# Fitting a nanobody to a DUF1735 domain

A leucine sits on a loop between two strands of the target, a DUF1735 domain-containing protein, with charged side chains nearby. Our binder, a nanobody, meets this patch with its CDR loops and part of its framework.

Target sequence: MAKFINFNIVGGYDVATGAADASLNGDNLVAVDGILNVKAEAGLGGEYNVVLQLTGGLSCRVTCSTDADATDPAASIPSASNYLALMKKAVNRAITANPGGVKASVILPLDSDDPNIKYDESLRVYWKDILIS

Starting nanobody: QVQLVESGGGLVQAGGSLRLSCAASGYTDSIARIGWFRQAPGKEREGVAAMYWDESKTLYADSVKGRFTISRDKGKNTVYLQMDSLKPEDTATYYCAADVELSYRSYAYQWGQGTQVTVSS

Every structure and binding outcome here comes from computation, not from an assay. Numbering is sequential along each chain, with no antibody scheme. Each trial mutates the working design, the best nanobody so far.

## Trial 1

Problem: Binder R33, in CDR1, lies against target L44 and forms a salt bridge with target E47, close to target R61. Binder L59, in CDR2, touches target G45 and A74. Is R33H+L59I predicted to mature affinity?

Solution: No, predicted affinity erodes sharply. I59 keeps the leucine's contacts and H33 still reaches L44, but the E47 bridge disappears. Histidine is shorter and mostly neutral, which may explain the loss, though the mutations are not tested separately.

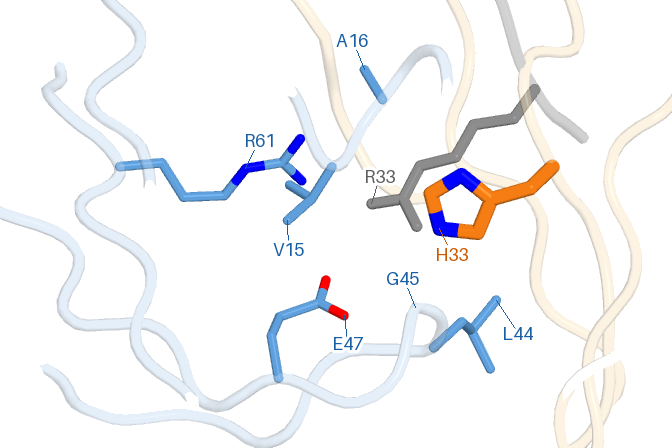
R33H near target L44, E47 and R61, with the old side chain gray, the new one orange and target residues blue. In every panel, a dashed line is a polar contact in that particular model; the text counts only contacts that most of the models share.

## Trial 2

Problem: Binder L59 rests on target G45 and A74, while S106, in CDR3, hydrogen-bonds to the backbone of target I132. Does L59D+S106L hurt predicted binding?

Solution: No, it helps, and this becomes the working design. L106 makes nonpolar contact with I132, and binder Y109 now leans on target R61. D59 keeps the old contacts despite a like charge nearby, target D72. Burying greasy surface at I132 is a plausible cause, but the credit belongs to the pair.

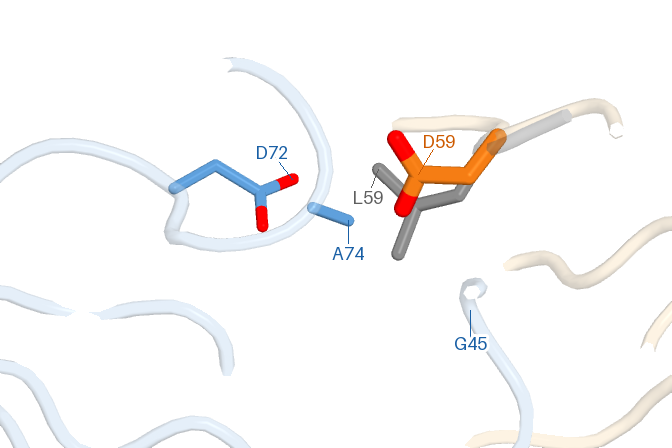
L59D beside target G45, D72 and A74.

## Trial 3

Problem: Binder D54 and E55 in CDR2, and S103 and A108 in CDR3, make no lasting contact with the target. We need a binder at least as good as the working design. Does D54Y+E55G+S103G+A108K clear that bar in the model?

Solution: Yes, it surpasses it, and we carry all four mutations forward. None of the new residues holds the target steadily, although binder framework G47 gains a backbone hydrogen bond with target A42. Direct contacts do not explain the gain; loop shape or overall charge might.

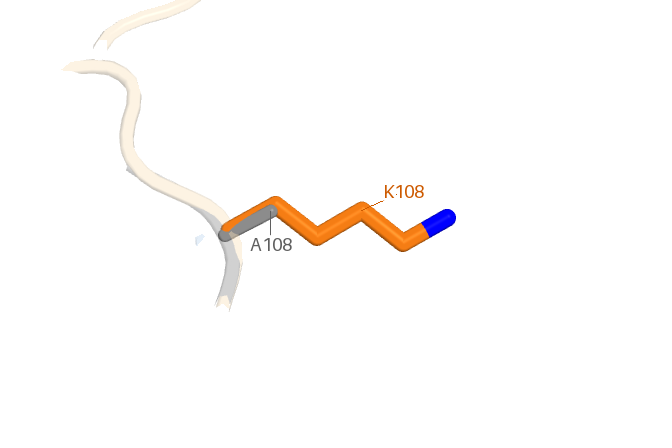
A108K, with no target residue close enough to draw.

## Trial 4

Problem: Binder D59 touches target G45 and A74, and D99, in CDR3, forms a salt bridge with target R61. Would D59S+D99Y be expected to mature affinity?

Solution: No, expected affinity falls steeply. S59 hydrogen-bonds to target D72 but leaves A74, and Y99 settles against target A16 and L131. The R61 bridge goes, as does a backbone bond between binder R105 and target I132. The new contacts apparently cannot repay these losses.

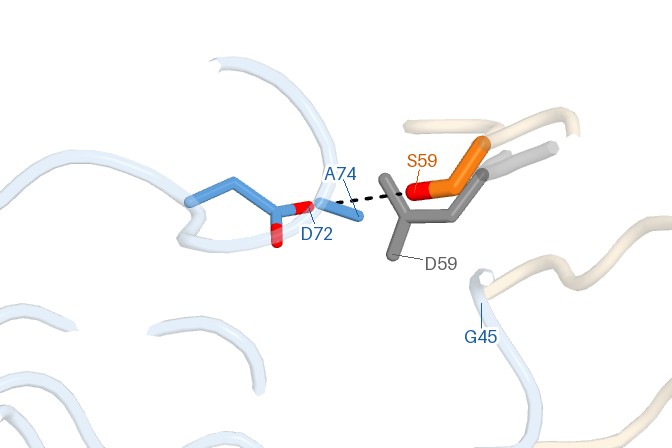
D59S with target G45, D72 and A74.

## Trial 5

Problem: Binder R33 pairs with target E47, and D59 covers target G45 and A74. In CDR3, R105 bridges to target D14 and D129, while Y107 lies on target A16 and L131. Does R33N+D59R+R105V+Y107E hurt modelled binding?

Solution: Yes, severely. The model finds no reliable placement, so we cannot read new contacts. Stripping the arginines from their acidic partners while putting a charge on a nonpolar patch offers several possible causes.

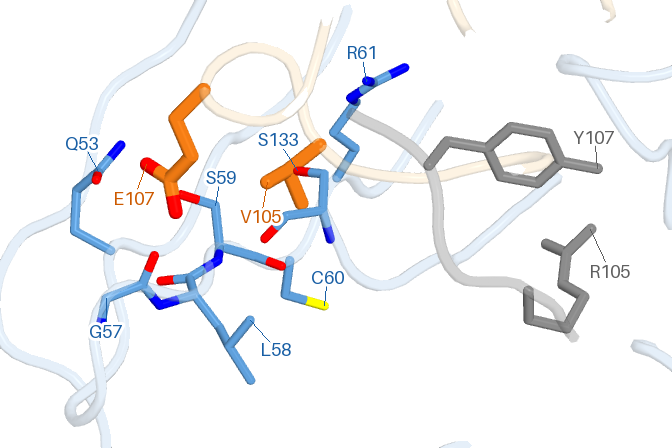
R105V+Y107E laid onto the earlier design's pose, near target S59, R61 and S133.

## Trial 6

Problem: Binder G35, in CDR1, only grazes target L44, and A50, in CDR2, sits against it. Is G35I+A50M predicted to be at least as good as the working design?

Solution: No, it falls far short, and its docking is uncertain. These small residues probably leave the hollow that L44 occupies, and larger ones may crowd it out.

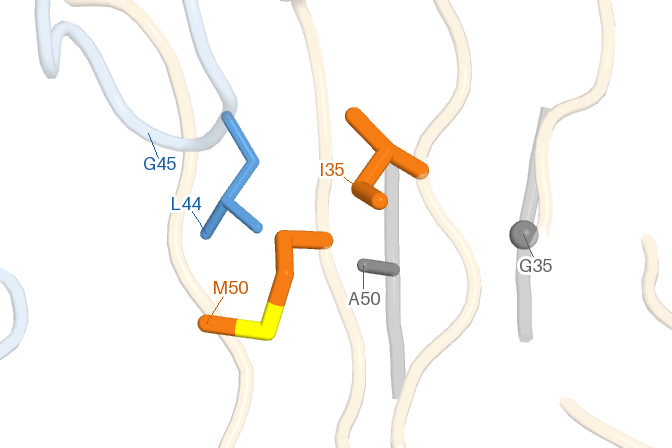
A50M and G35I next to target L44 and G45.

## Trial 7

Problem: Binder R33 contacts target L44 and E47. Binder Y107 covers target A16 and L131 and bonds backbone to backbone with target I132. Does the model count R33K+Y107W as affinity-maturing?

Solution: No, modelled affinity drops a long way. Both replacements keep those contacts, including the salt bridge, although binder G47 loses its bond to target A42. The contacts explain little here; arginine's flat, branched tip or tyrosine's smaller ring may simply fit better.

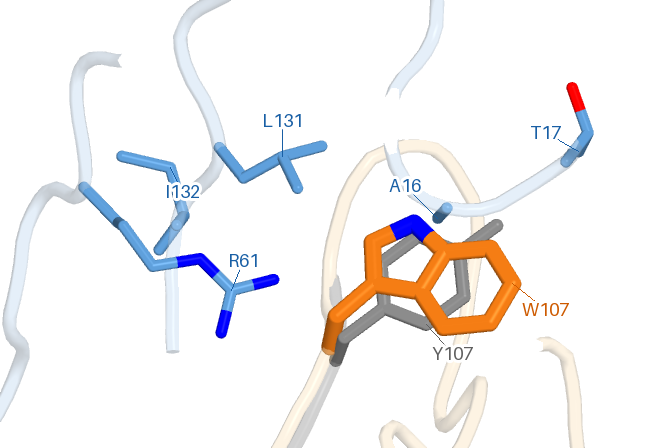
Y107W among target A16, L131 and I132.

## Trial 8

Problem: Binder R33 lies along target L44, between the opposite charges of target E47 and R61. Does R33D hurt predicted binding?

Solution: Yes, greatly, and no trustworthy complex emerges. This single mutation isolates position 33. Aspartate might suit R61, but it probably repels E47 and is too short to cover L44 well.

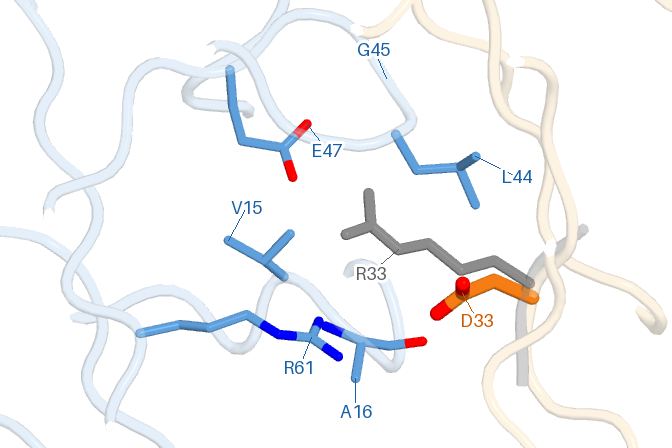
R33D laid onto the earlier design's pose, near target L44, E47 and R61.

## Trial 9

Problem: Binder Y52, in CDR2, lies across target A16, T17 and G18 and hydrogen-bonds to the backbone of target V15. Binder R33 pairs with target E47, A97 in CDR3 skims target L44, and Y107 covers target A16 and L131. Does R33M+Y52L+A97Y+Y107V meet the working design's predicted standard?

Solution: No, it misses by a wide margin, with no dependable binding geometry. A charge and two rings vanish while bulk arrives beside L44, so we cannot single out a cause.

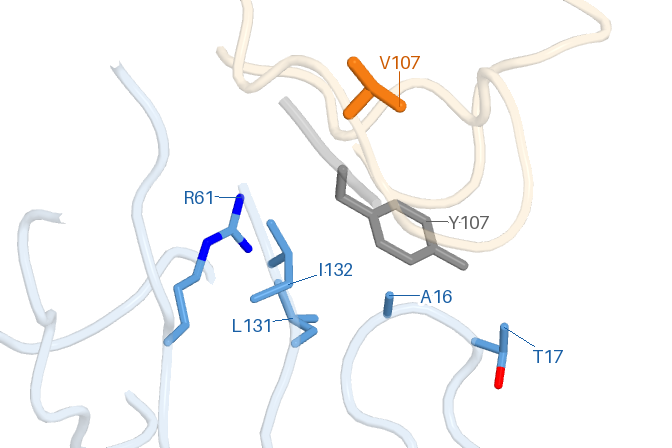
Y107V laid onto the earlier design's pose, near target A16, L131 and I132.

## Trial 10

Problem: Binder A97, at the base of CDR3, only just reaches target L44. Is A97V predicted to mature affinity?

Solution: Yes, predicted affinity improves, and V97 joins the working design. Valine makes real contact with L44. Its extra methyl groups likely fill a small gap without crowding the leucine, and here the mutation stands alone.

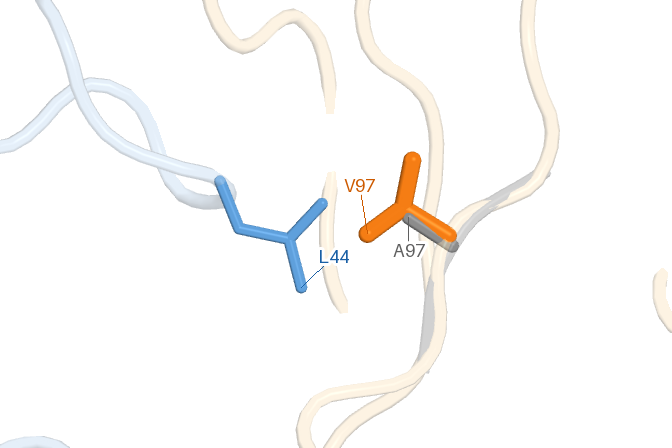
A97V beside target L44.

## Trial 11

Problem: In the binder's CDR3, D99 pairs with target R61, L106 touches target I132, Y107 covers target A16 and L131, and K108 brushes R61. Does D99N+L106G+Y107H+K108G hurt computed binding?

Solution: Yes, badly. N99 and H107 touch A16, G106 loses hold of the target, and G108 merely grazes target S133. The R61 bridge disappears, along with the backbone bonds from binder positions 105 and 107 to I132. CDR3 seems to loosen from the target's last strand.

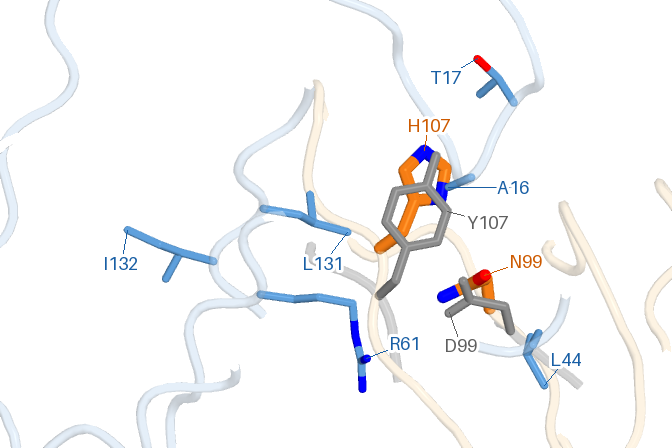
Y107H and D99N near target A16, R61, L131 and I132.

## Trial 12

Problem: Binder K57, in CDR2, now hydrogen-bonds to target Y13 and forms a salt bridge with target D72. Binder D59 touches target G45 and A74. Is K57R+D59L expected to match or beat the working design?

Solution: No, it is expected to be much weaker. L59 keeps those contacts and removes the like charge near D72, but R57 abandons Y13 and D72 for target P73 and the backbone of target G18. Losing lysine's partners may be the cost, though restoring leucine could also contribute.

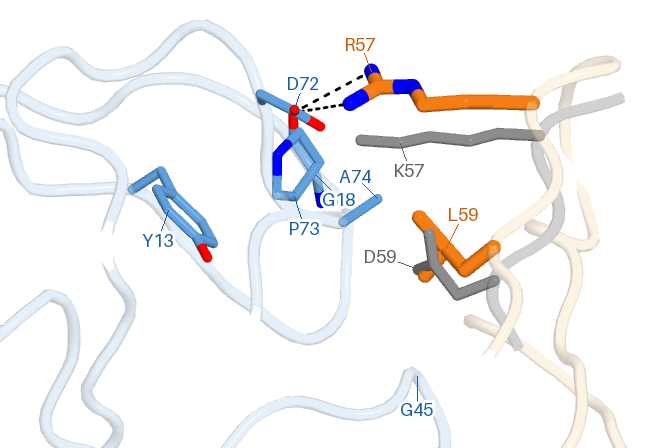
D59L and K57R near target Y13, G18, D72 and A74.

## Trial 13

Problem: Binder G35 has no side chain and makes only glancing contact with target L44. Would G35W mature affinity in the prediction?

Solution: No, predicted affinity erodes heavily, and the nanobody cannot be placed with confidence. Tryptophan probably takes the space L44 needs, a reading that also fits the isoleucine in trial 6.

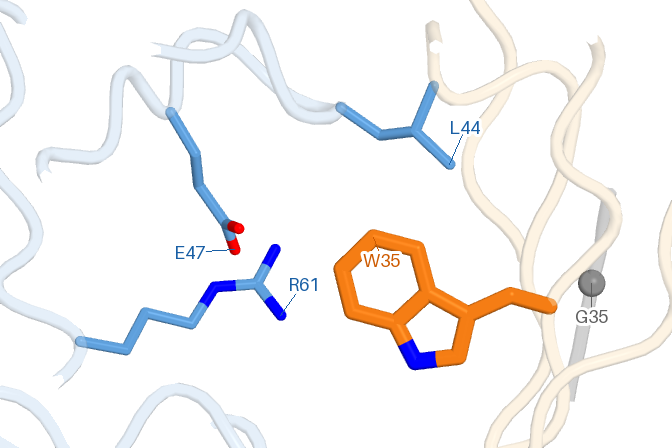
G35W near target L44, E47 and R61.

## Trial 14

Problem: Binder R33 touches target A16 and L44 and pairs with target E47, while Y52 spans the target loop from V15 to G18. Does R33Y+Y52N hurt predicted binding?

Solution: Yes, considerably. Y33 lies against target L44 and G45 but supplies no salt bridge, and N52 hardly reaches target T17. Both the missing charge and the uncovered loop are likely costs.

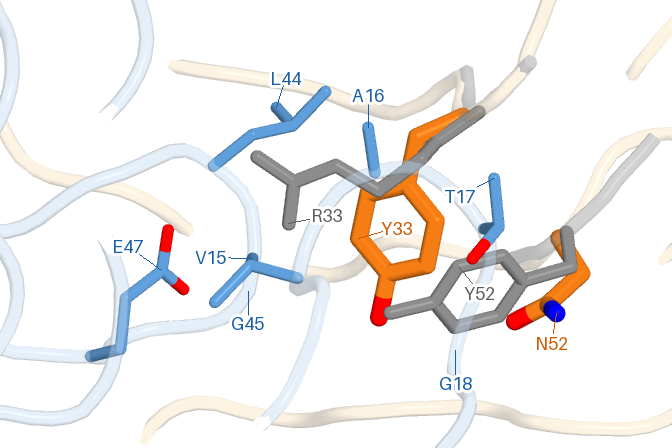
R33Y and Y52N with target A16, T17, L44 and E47.

## Trial 15

Problem: Binder L106 rests against target I132, and its neighbours R105 and Y107 bond to that residue's backbone. Does L106P keep predicted binding at least level with the working design?

Solution: No, it falls well below. P106 shifts to target S133, and the flanking backbone bonds to I132 are lost. Proline's ring restricts the main chain, which probably spoils this strand-like pairing.

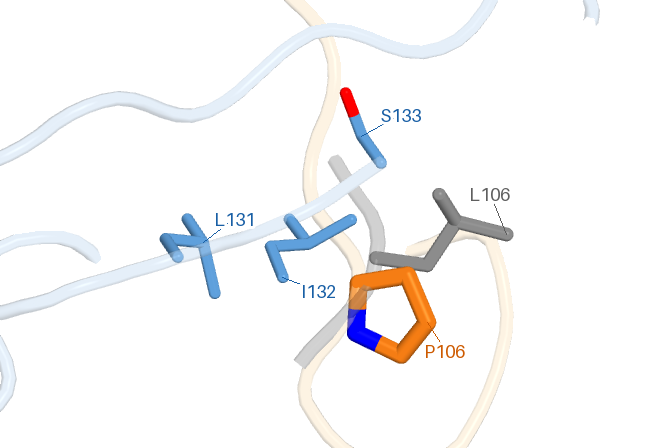
L106P beside target L131, I132 and S133.

## Trial 16

Problem: Binder L106 supplies nonpolar contact with target I132. Is L106V predicted to mature affinity?

Solution: No, predicted affinity stays about flat, and the working design keeps leucine. Valine also touches I132 and suits an extended backbone, so the position seems to accept either size.

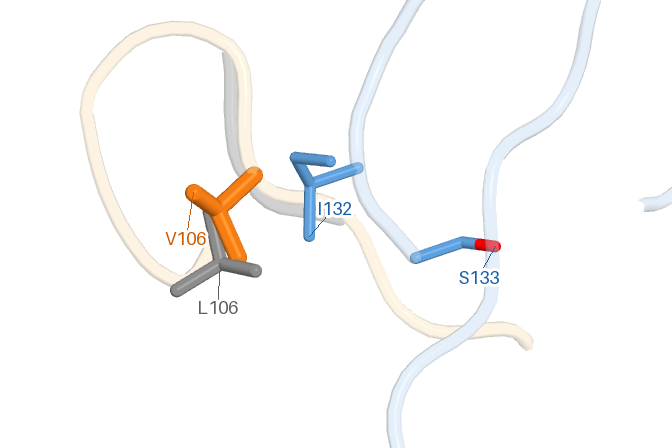
L106V beside target I132 and S133.

## What the target wants

The best design comes from trial 10 and carries D54Y+E55G+L59D+A97V+S103G+S106L+A108K. It has a confidently modelled interface and is predicted to bind far better than the starting nanobody.

Final nanobody: QVQLVESGGGLVQAGGSLRLSCAASGYTDSIARIGWFRQAPGKEREGVAAMYWYGSKTDYADSVKGRFTISRDKGKNTVYLQMDSLKPEDTATYYCVADVELGYRLYKYQWGQGTQVTVSS

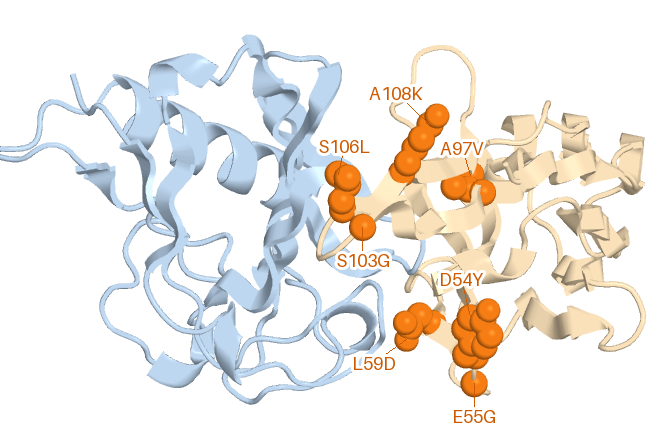
The final complex, with the target pale blue, the binder pale orange and side chains that differ from the start as orange spheres.

The predictions favor a snug pocket for target L44, lined by binder R33, F37, A50, V97 and Y109, with glycine at 35. A modest increase in size helps at 97, whereas every variant with bulk at 35 or 50 fares poorly.

Around that pocket, they favor matched charges: binder R33 with target E47, D99 with target R61, R105 with target D14 and D129, and K57 with target D72. Every variant replacing R33 does much worse, even one with lysine. Support for the other pairs comes only from combined mutations.

Finally, they favor tyrosine at binder position 52 over the target's V15 to G18 loop, tyrosine at 107 over target A16 and L131, and leucine or valine at 106 against target I132. The changes to avoid are those that crowd L44, break the salt bridges or, like proline at 106, disturb the backbone pairing with the target's last strand.